The starting design was an antibody Fv directed at an NADP-dependent malic enzyme-like protein from Gallionella, possibly a single domain of it. Nothing was measured in the laboratory: all structures and outcomes were computed.

Target sequence: MPHNHTAILYDHIRFLNSAMQTFQYQPTEQHRAALTATMKNYREAVSRGLAISRAIPPPLEPADNLSDYYRRELNEAMIQFKALPEDGWEALDRLTTGYIKAVQQGKIRP

Starting design: VH: QVQLVQSGAEVKKPGSSVKVSCKVSGGYVIHQYMNWVRQAPGQGLEWMGRIDFYDGTANYAQKFQGRVTITADESTSTAYMELSSLRSEDTAVYYCARQRRSYYLGIWGQGTMVTVSS VL: DIQMTQSPSSLSASVGDRVTITCQASQDIRRYLNWYQHKPGKAPNLLISDASSRQTGVPSRFSGSGSGTHFTFTISSLQPEDIATYYCQHGGKSLPWTFGQGTKLEIK

Here is the predicted structure of the unmutated complex.
């Protein structure tokens, strides 16, 4: 049983980051689908009240590379979606789609 | 730190055009919007429009539709606002302001004074 | 278009006073209401986003509340450096975005 709803949110962030790393290193359709499923599962968890705690991260330092930029933006967007779910999904979806395209186009390398 | 640096002040005659630049330094611009807001002397803040760095889609306030063009160049991380058919009431300080995925303007440029006089 | 009406247009208060500014939207904008501080010669500065979320580095004496069509902005204990004009702004998915007329705050 979780003692802290923030820990539940952090688990979803870790799942996303792992799925991103997997897809980035091996950009197969199966890994792309797993990444997308991670976001769908998070959306469902938020709708059920299972992903909790509104935490606004500190302002991001400039990212060293495009991969780190997308990771930081997606993590922050997940936190914002939980805080304001009514209008936050579009941002997550656009970022996820943009990341997938950047990997497929070779702009992000392993 | 992310900073927005605007082009310098301009003096223009009525009927001409002005193009103000806004360069983003210290970060990536993809998935962000650049908004343009002006303030005429003694007046409040007025939103003019914005552009999406991701797909180049621009939106304008109706008051400026047909006179304003907002463009962006992702490769140079620079947005532009061009206002044509200038009138004396277009005398104002013009600001660019960055929007990320939320609905607020968190980082602003220093402002560009545009003076329209005969 | 969504109209934003601020009240009052100006006010004068003493250091240490509690200051309240209100903002009325012409339509339901849920919590998509932001508050900016604008000092002469400087760019506007975002203080409060999404009705009540204080931005990083903004002193705790600044707060916002409300939803729907009626919003308030409060300075709990006015300081000399708070001399500015304050603007509310609707910032949801509906464009254009609009600012209130502003509230000029002076210190006696």
């Amino acid at each position: 049983m979780p003692h802290n709803h923030t820990a539940i949110l952090y688990d979803h962030i870790r799942f996303l980051n792992s799925a991103m790393q997997t897809f980035q290193y091996q950009p197969t359709e199966q890994h792309r689908a797993a990444l997308t499923a991670t976001m769908k599962n998070y959306r469902e968890a938020v709708s059920r009240g299972l992903a909790i705690s509104r935490a606004i991260p500190p302002p991001l330092e400039p990212a060293d590379n495009l991969s780190d930029y997308y990771r930081r933006e997606l993590n922050e967007a997940m936190i914002q979606f939980k805080a304001l779910p009514e209008d936050g999904w579009e941002a997550l979806d656009r970022l996820t789609t943009g990341y997938i395209k950047a990997v497929q186009q070779g702009k992000i390398r392993p | 730190q992310v900073q927005l640096v605007q082009s310098g002040a301009e003096v223009k005659k009525p009927g001409s055009s002005v193009k103000v630049s806004c360069k983003v330094s210290g970060g990536y611009v993809i998935h962000q919007y650049m908004n343009w807001v002006r303030q005429a002397p003694g007046q409040g803040l007025e939103w003019m429009g914005r552009i999406d760095f991701y797909d180049g889609t621009a939106n304008y306030a109706q008051k400026f539709q047909g006179r304003v063009t907002i463009t962006a160049d992702e490769s140079t991380s620079t947005a532009y606002m061009e206002l044509s058919s200038l009138r004396s009431e277009d005398t104002a300080v013009y600001y660019c302001a960055r929007q990320r995925r939320s609905y607020y303007l968190g980082i602003w440029g220093q402002g560009t004074m545009v003076t329209v006089s005969s | 278009d969504i109209q934003m009406t601020q009240s009052p247009s100006s006010l004068s208060a003493s250091v240490g006073d509690r200051v309240t500014i209100t903002c009325q939207a012409s339509q339901d904008i849920r919590r998509y209401l932001n508050w900016y501080q604008h000092k002469p010669g400087k760019a506007p500065n975002l203080l409060i986003s999404d009705a009540s979320s204080r931005q990083t580095g903004v002193p705790s004496r600044f707060s916002g509340s409300g939803s729907g069509t009626h919003f308030t902005f409060t300075i709990s204990s006015l300081q000399p450096e708070d001399i500015a004009t304050y603007y509310c702004q609707h910032g949801g998915k509906s464009l254009p975005w609009t600012f209130g007329q502003g509230t000029k705050l002076e210190i006696k």

Numbering is sequential along each chain, and residues not marked heavy or light belong to the target. Heavy CDR-H1 lay against Leu66, Tyr69 and Tyr70, while heavy Asp52 paired with Arg94. In CDR-H3, heavy Arg100 and Arg101 formed salt bridges with the helical residues Glu73 and Glu76. The light chain met the loop carrying Leu84 and Asp87. Each mutant was compared with its parent, the best design up to that point.

## Mutant 1

The predicted effect of glutamine in place of light Tyr32 (CDR-L1) was neutral. The tyrosine had rested against Leu84 and Asp87 and hydrogen-bonded to the latter. Glutamine only grazed Asp87, and light Lys93 also lost hold of that residue, suggesting that these contacts were dispensable. The parent was kept.

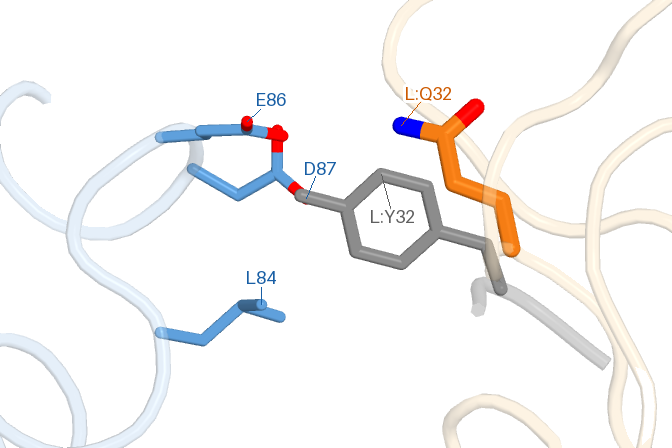
Glutamine (orange) in place of light Tyr32 (gray), with target Leu84, Glu86 and Asp87 (blue). Dashes in these pictures mark polar contacts in a single prediction; the text follows the consensus of the predictions, so the two can differ.

## Mutant 2

Phenylalanine in place of heavy Tyr103 (CDR-H3) left computed binding essentially unaltered. The tyrosine had only brushed Asp87, and phenylalanine made no lasting contact, so the hydroxyl apparently contributed little in this parent, which was retained.

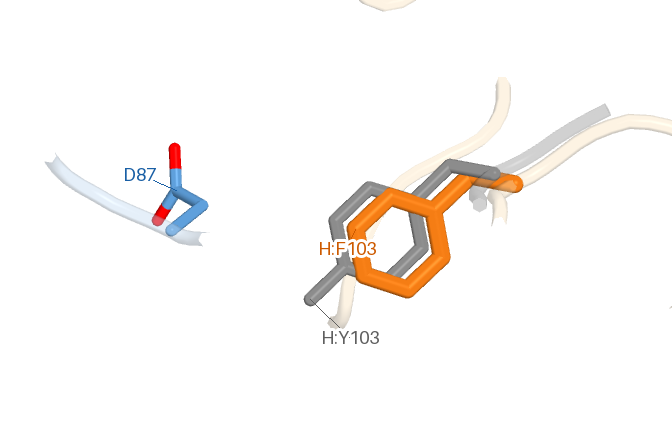
Phenylalanine in place of heavy Tyr103, with target Asp87.

## Mutant 3

Glycine in place of heavy Asp52, histidine in place of heavy Tyr54 and threonine in place of light Lys93 gave a weaker predicted binder, which was dropped. Salt bridges disappeared from heavy 52 to Arg94 and from light 93 to Asp87 and Glu90. The histidine leaned on Arg94 and the threonine on Asp87, but such packing probably could not replace charge pairing. No mutation could be singled out.

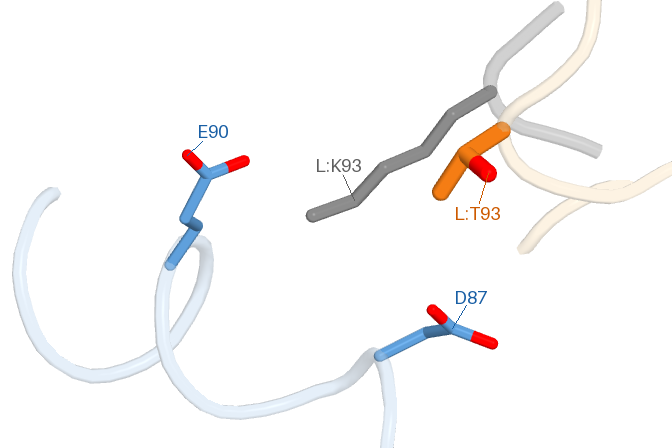
Threonine in place of light Lys93, with target Asp87 and Glu90.

## Mutant 4

Aspartate in place of heavy Arg100, glycine in place of light Arg30 and tryptophan in place of light Ser53 together caused a large predicted loss, and were discarded. The mutant could not be placed reliably on the target. In the parent, heavy Arg100 had paired with Glu73 and Glu76 and light Arg30 with Asp87, while light Ser53 made no stable contact. Removing positive charge opposite acidic residues was a plausible cause.

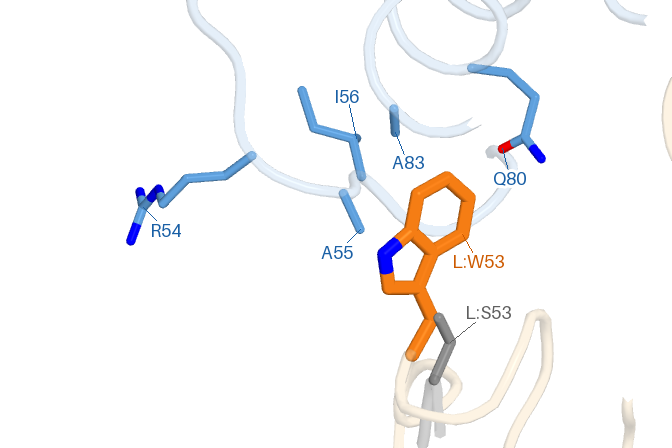
Tryptophan in place of light Ser53, with target Arg54, Ala55, Ile56, Gln80 and Ala83.

## Mutant 5

The mutant with phenylalanine in place of heavy Arg101 was predicted to bind better, and became the parent. The arginine's salt bridges to Glu73 and Glu76 and its hydrogen bond to Gln80 were lost. The ring instead lay against those residues, Ala77 and Ala91. This site seemed to reward nonpolar bulk over charge, perhaps because heavy Arg100 already served the glutamates.

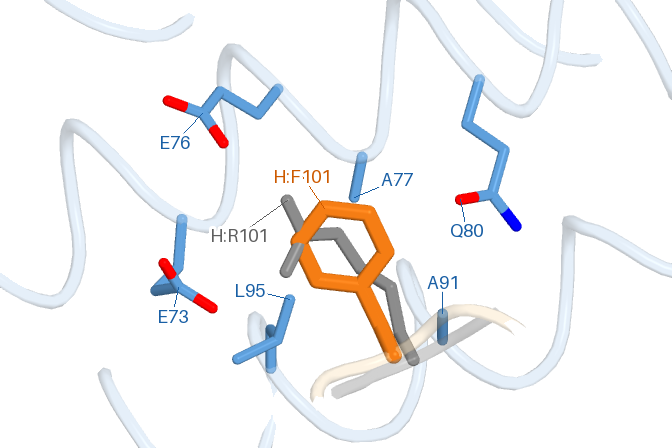
Phenylalanine in place of heavy Arg101, with target Glu73, Glu76, Ala77, Gln80, Ala91 and Leu95.

## Mutant 6

With arginine in place of heavy Ile30 (CDR-H1), the design was expected to bind about as well as the parent, which was kept. The backbone hydrogen bond to Tyr69 persisted, while packing shifted from Tyr69 to Leu66 and Tyr70. The long side chain may have substituted for isoleucine, with any benefit offset by the like charge of nearby Lys107.

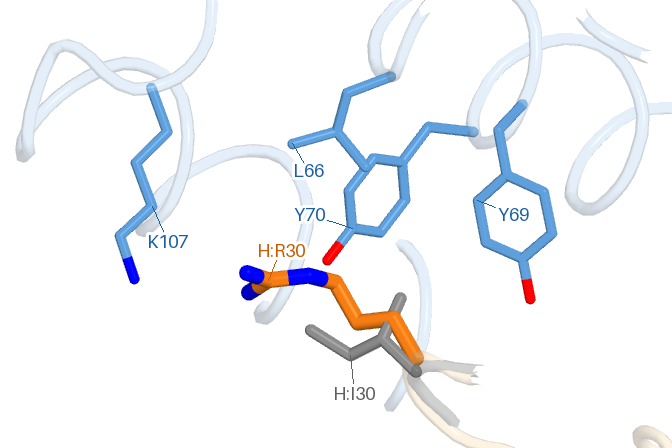
Arginine in place of heavy Ile30, with target Leu66, Tyr69, Tyr70 and Lys107.

## Mutant 7

The modelled effect of phenylalanine in place of heavy Tyr28 was neutral, and the parent stood. The hydrogen bond to the Leu66 backbone was lost, but the ring stayed against Asn65, Leu66 and Tyr69 and also reached Ala63. The hydroxyl therefore appeared optional.

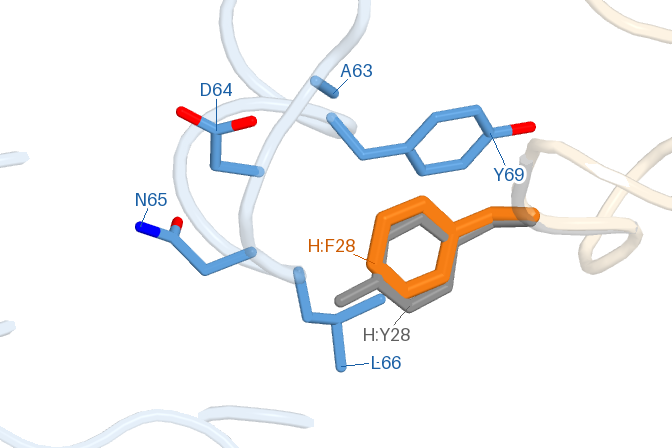
Phenylalanine in place of heavy Tyr28, with target Ala63, Asn65, Leu66 and Tyr69.

## Mutant 8

Serine in place of heavy Gln32, serine in place of heavy Gly106 and histidine in place of light Tyr32 gave tighter computed binding, and all were carried forward. The histidine preserved the packing and hydrogen bond with Asp87, and neither serine held a target contact. Tyr69 lost its hydrogen bonds to heavy Gln32 and the heavy Ile30 backbone, but gained packing and a backbone hydrogen bond from heavy His31. This rearrangement may have helped, although no mutation could be credited individually.

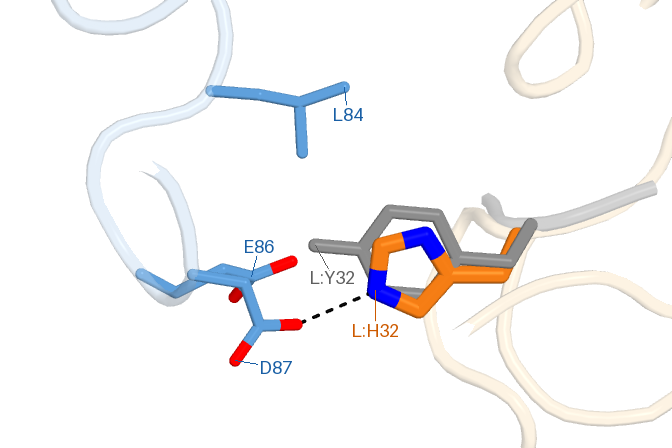
Histidine in place of light Tyr32, with target Leu84, Glu86 and Asp87.

## Mutant 9

Glutamate in place of heavy Arg100 made a far weaker predicted binder and was not kept. The salt bridges to Glu73 and Glu76 gave way to a negative charge beside Glu73, and heavy Phe101 slipped from both glutamates toward Ala91 and Arg94. This single mutation indicated that the acidic patch needed a positive partner.

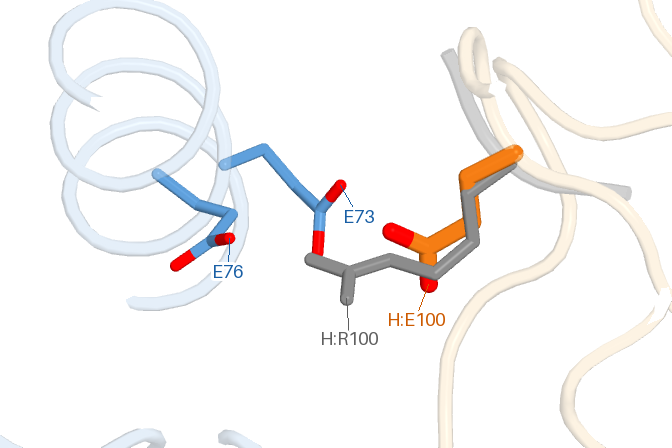
Glutamate in place of heavy Arg100, with target Glu73 and Glu76.

## Mutant 10

Glycine in place of heavy Arg100, phenylalanine in place of heavy Tyr103 and tyrosine in place of light His32 amounted to a large predicted loss, so the parent remained. Both new rings kept their predecessors' contacts with Asp87, and the tyrosine added Leu84. Glycine, however, left Glu73 and Glu76 without their salt bridges. Since earlier parents had tolerated both rings, the missing arginine was the likeliest cause, even without added repulsion.

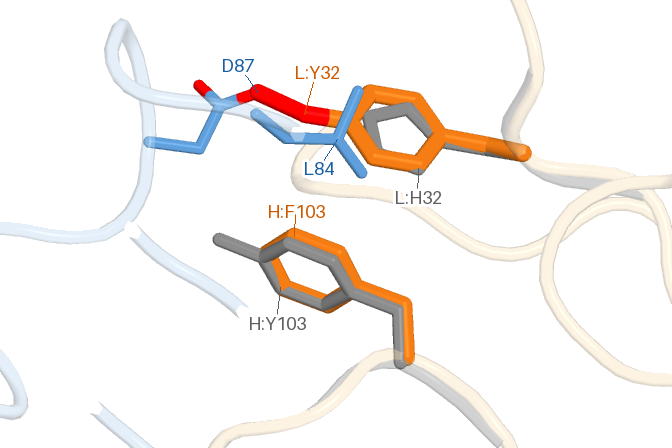
Tyrosine in place of light His32 and phenylalanine in place of heavy Tyr103, with target Leu84 and Asp87 and the old binder laid onto the new pose.

## Mutant 11

The mutant with threonine in place of heavy Tyr33, proline in place of heavy Phe101 and tyrosine in place of light Arg31 was predicted to bind far worse, and was set aside. Threonine lost the hydrogen bond to Arg94, while light 31 stayed against Leu84. Proline reached only Ala91, vacating the surface from Glu73 to Gln80 and Leu95, and heavy Arg100 lost Glu76. Disruption of CDR-H3 was a likely contributor, but was not isolated.

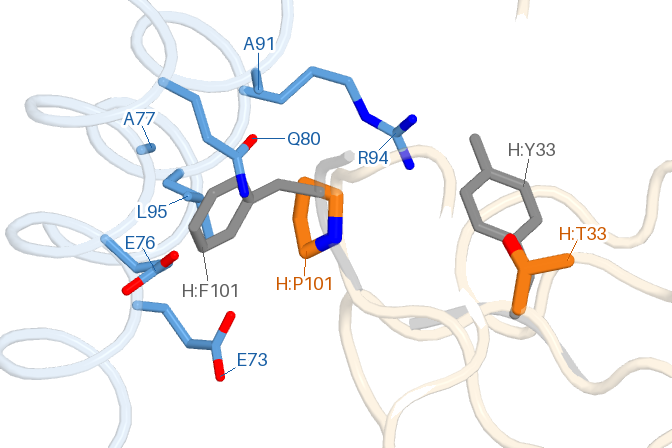
Proline in place of heavy Phe101 and threonine in place of heavy Tyr33, with target Glu73, Glu76, Ala77, Gln80, Ala91, Arg94 and Leu95.

## Mutant 12

With methionine in place of heavy His31, the design became a stronger predicted binder and the new parent. Histidine had hydrogen-bonded to Tyr69 and Tyr70 and lain against both and Leu95. Methionine gave up those bonds but spanned Tyr70, Arg94, Leu95 and Gly98, with a backbone hydrogen bond to Arg94. Heavy Ile30 regained its bond to Tyr69, and heavy Tyr103 formed one to the Asp87 backbone. A flexible, nonpolar side chain probably fitted this largely hydrophobic surface better.

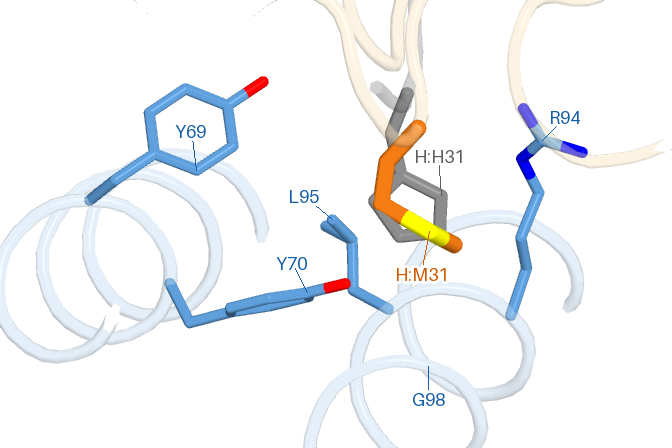
Methionine in place of heavy His31, with target Tyr69, Tyr70, Arg94, Leu95 and Gly98.

## Mutant 13

The predicted effect of arginine in place of light Gln55 (CDR-L2) was neutral, and the parent was retained. Neither residue engaged the target consistently, so the added charge presumably found no partner.

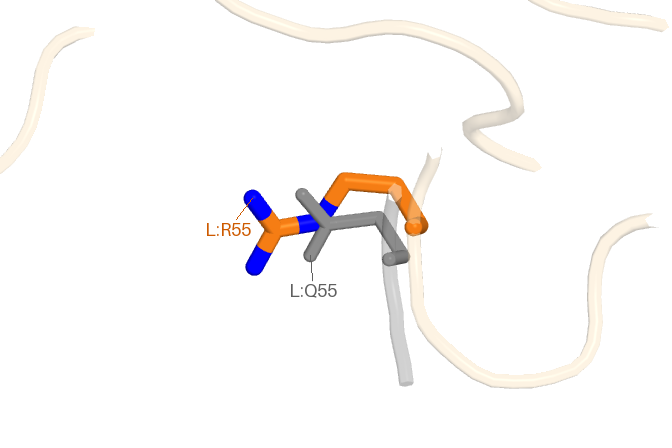
Arginine in place of light Gln55, with no target residue close enough to be drawn.

## Mutant 14

Arginine in place of heavy Tyr54, aspartate in place of heavy Phe101 and phenylalanine in place of heavy Tyr103 gave far weaker computed binding, and were discarded. No trustworthy pose emerged. Judging from the parent, arginine would have faced Arg94, aspartate would have put a negative charge beside Glu73 and Glu76, and phenylalanine lacked the hydroxyl for bonding to Asp87. Any of these could have contributed.

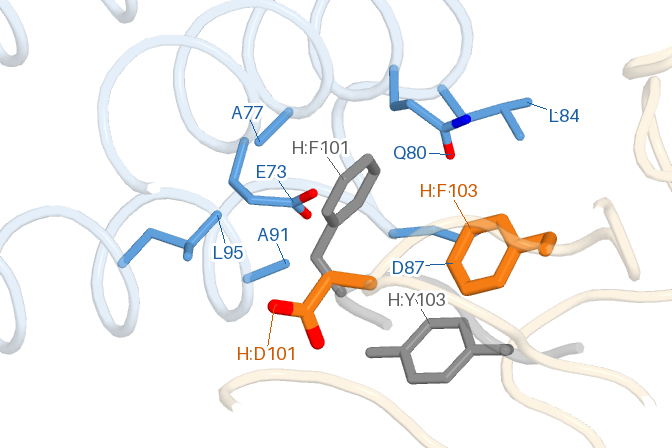
Aspartate in place of heavy Phe101 and phenylalanine in place of heavy Tyr103, with target Glu73, Ala77, Gln80, Leu84, Asp87, Ala91 and Leu95.

## Mutant 15

Glycine in place of heavy Ile30 produced a weaker predicted binder and was not adopted. Isoleucine had nestled against Tyr69 and Tyr70, whereas glycine scarcely reached Tyr69, and the backbone hydrogen bond passed to heavy Met31. As arginine had been tolerated here, the position seemed to need a sizeable side chain rather than isoleucine specifically.

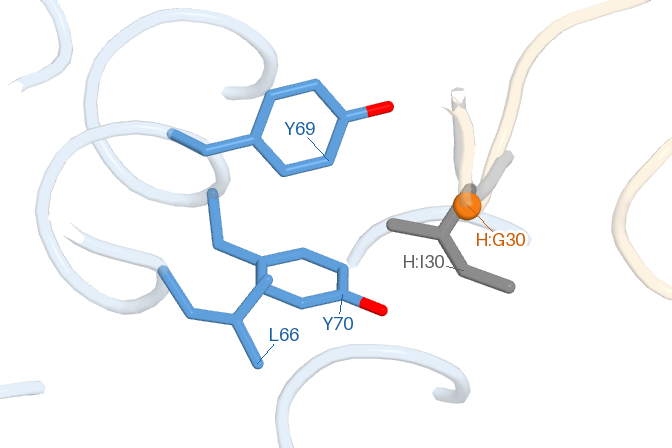
Glycine in place of heavy Ile30, with target Leu66, Tyr69 and Tyr70.

## What the predictions favored

The best design was mutant 12, predicted to bind far better than the start. It carried heavy Met31, Ser32, Phe101 and Ser106, and light His32.

Final design: VH: QVQLVQSGAEVKKPGSSVKVSCKVSGGYVIMSYMNWVRQAPGQGLEWMGRIDFYDGTANYAQKFQGRVTITADESTSTAYMELSSLRSEDTAVYYCARQRFSYYLSIWGQGTMVTVSS VL: DIQMTQSPSSLSASVGDRVTITCQASQDIRRHLNWYQHKPGKAPNLLISDASSRQTGVPSRFSGSGSGTHFTFTISSLQPEDIATYYCQHGGKSLPWTFGQGTKLEIK

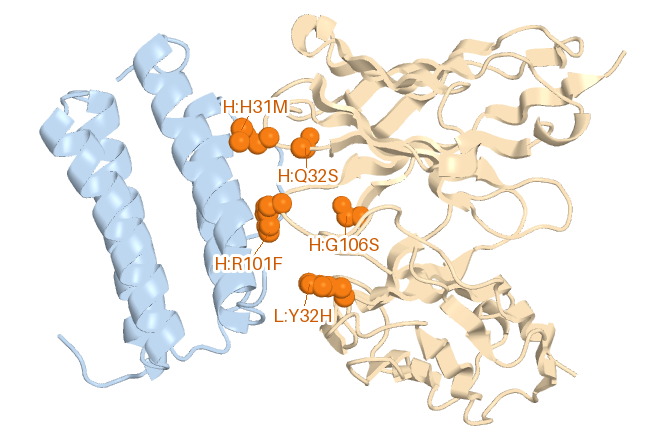
The final complex, with the target pale blue, the binder pale orange and side chains that differ from the start as orange spheres.

The predictions favored a positive charge at heavy 100, facing Glu73 and Glu76, beside an aromatic ring at heavy 101 covering Ala77, Gln80 and Leu95. Along the surface from Leu66 to Leu95, they favored a ring at heavy 28, a sizeable side chain at heavy 30 and methionine at heavy 31. The best design also kept heavy Asp52 against Arg94, and light Arg30 and Lys93 against Glu86, Asp87 and Glu90, though none of these was tested alone.

The predictions argued most clearly against glutamate at heavy 100 and glycine at heavy 30. Aspartate or glycine at heavy 100, and proline or aspartate at heavy 101, also appeared unfavorable, although these were seen only alongside other mutations.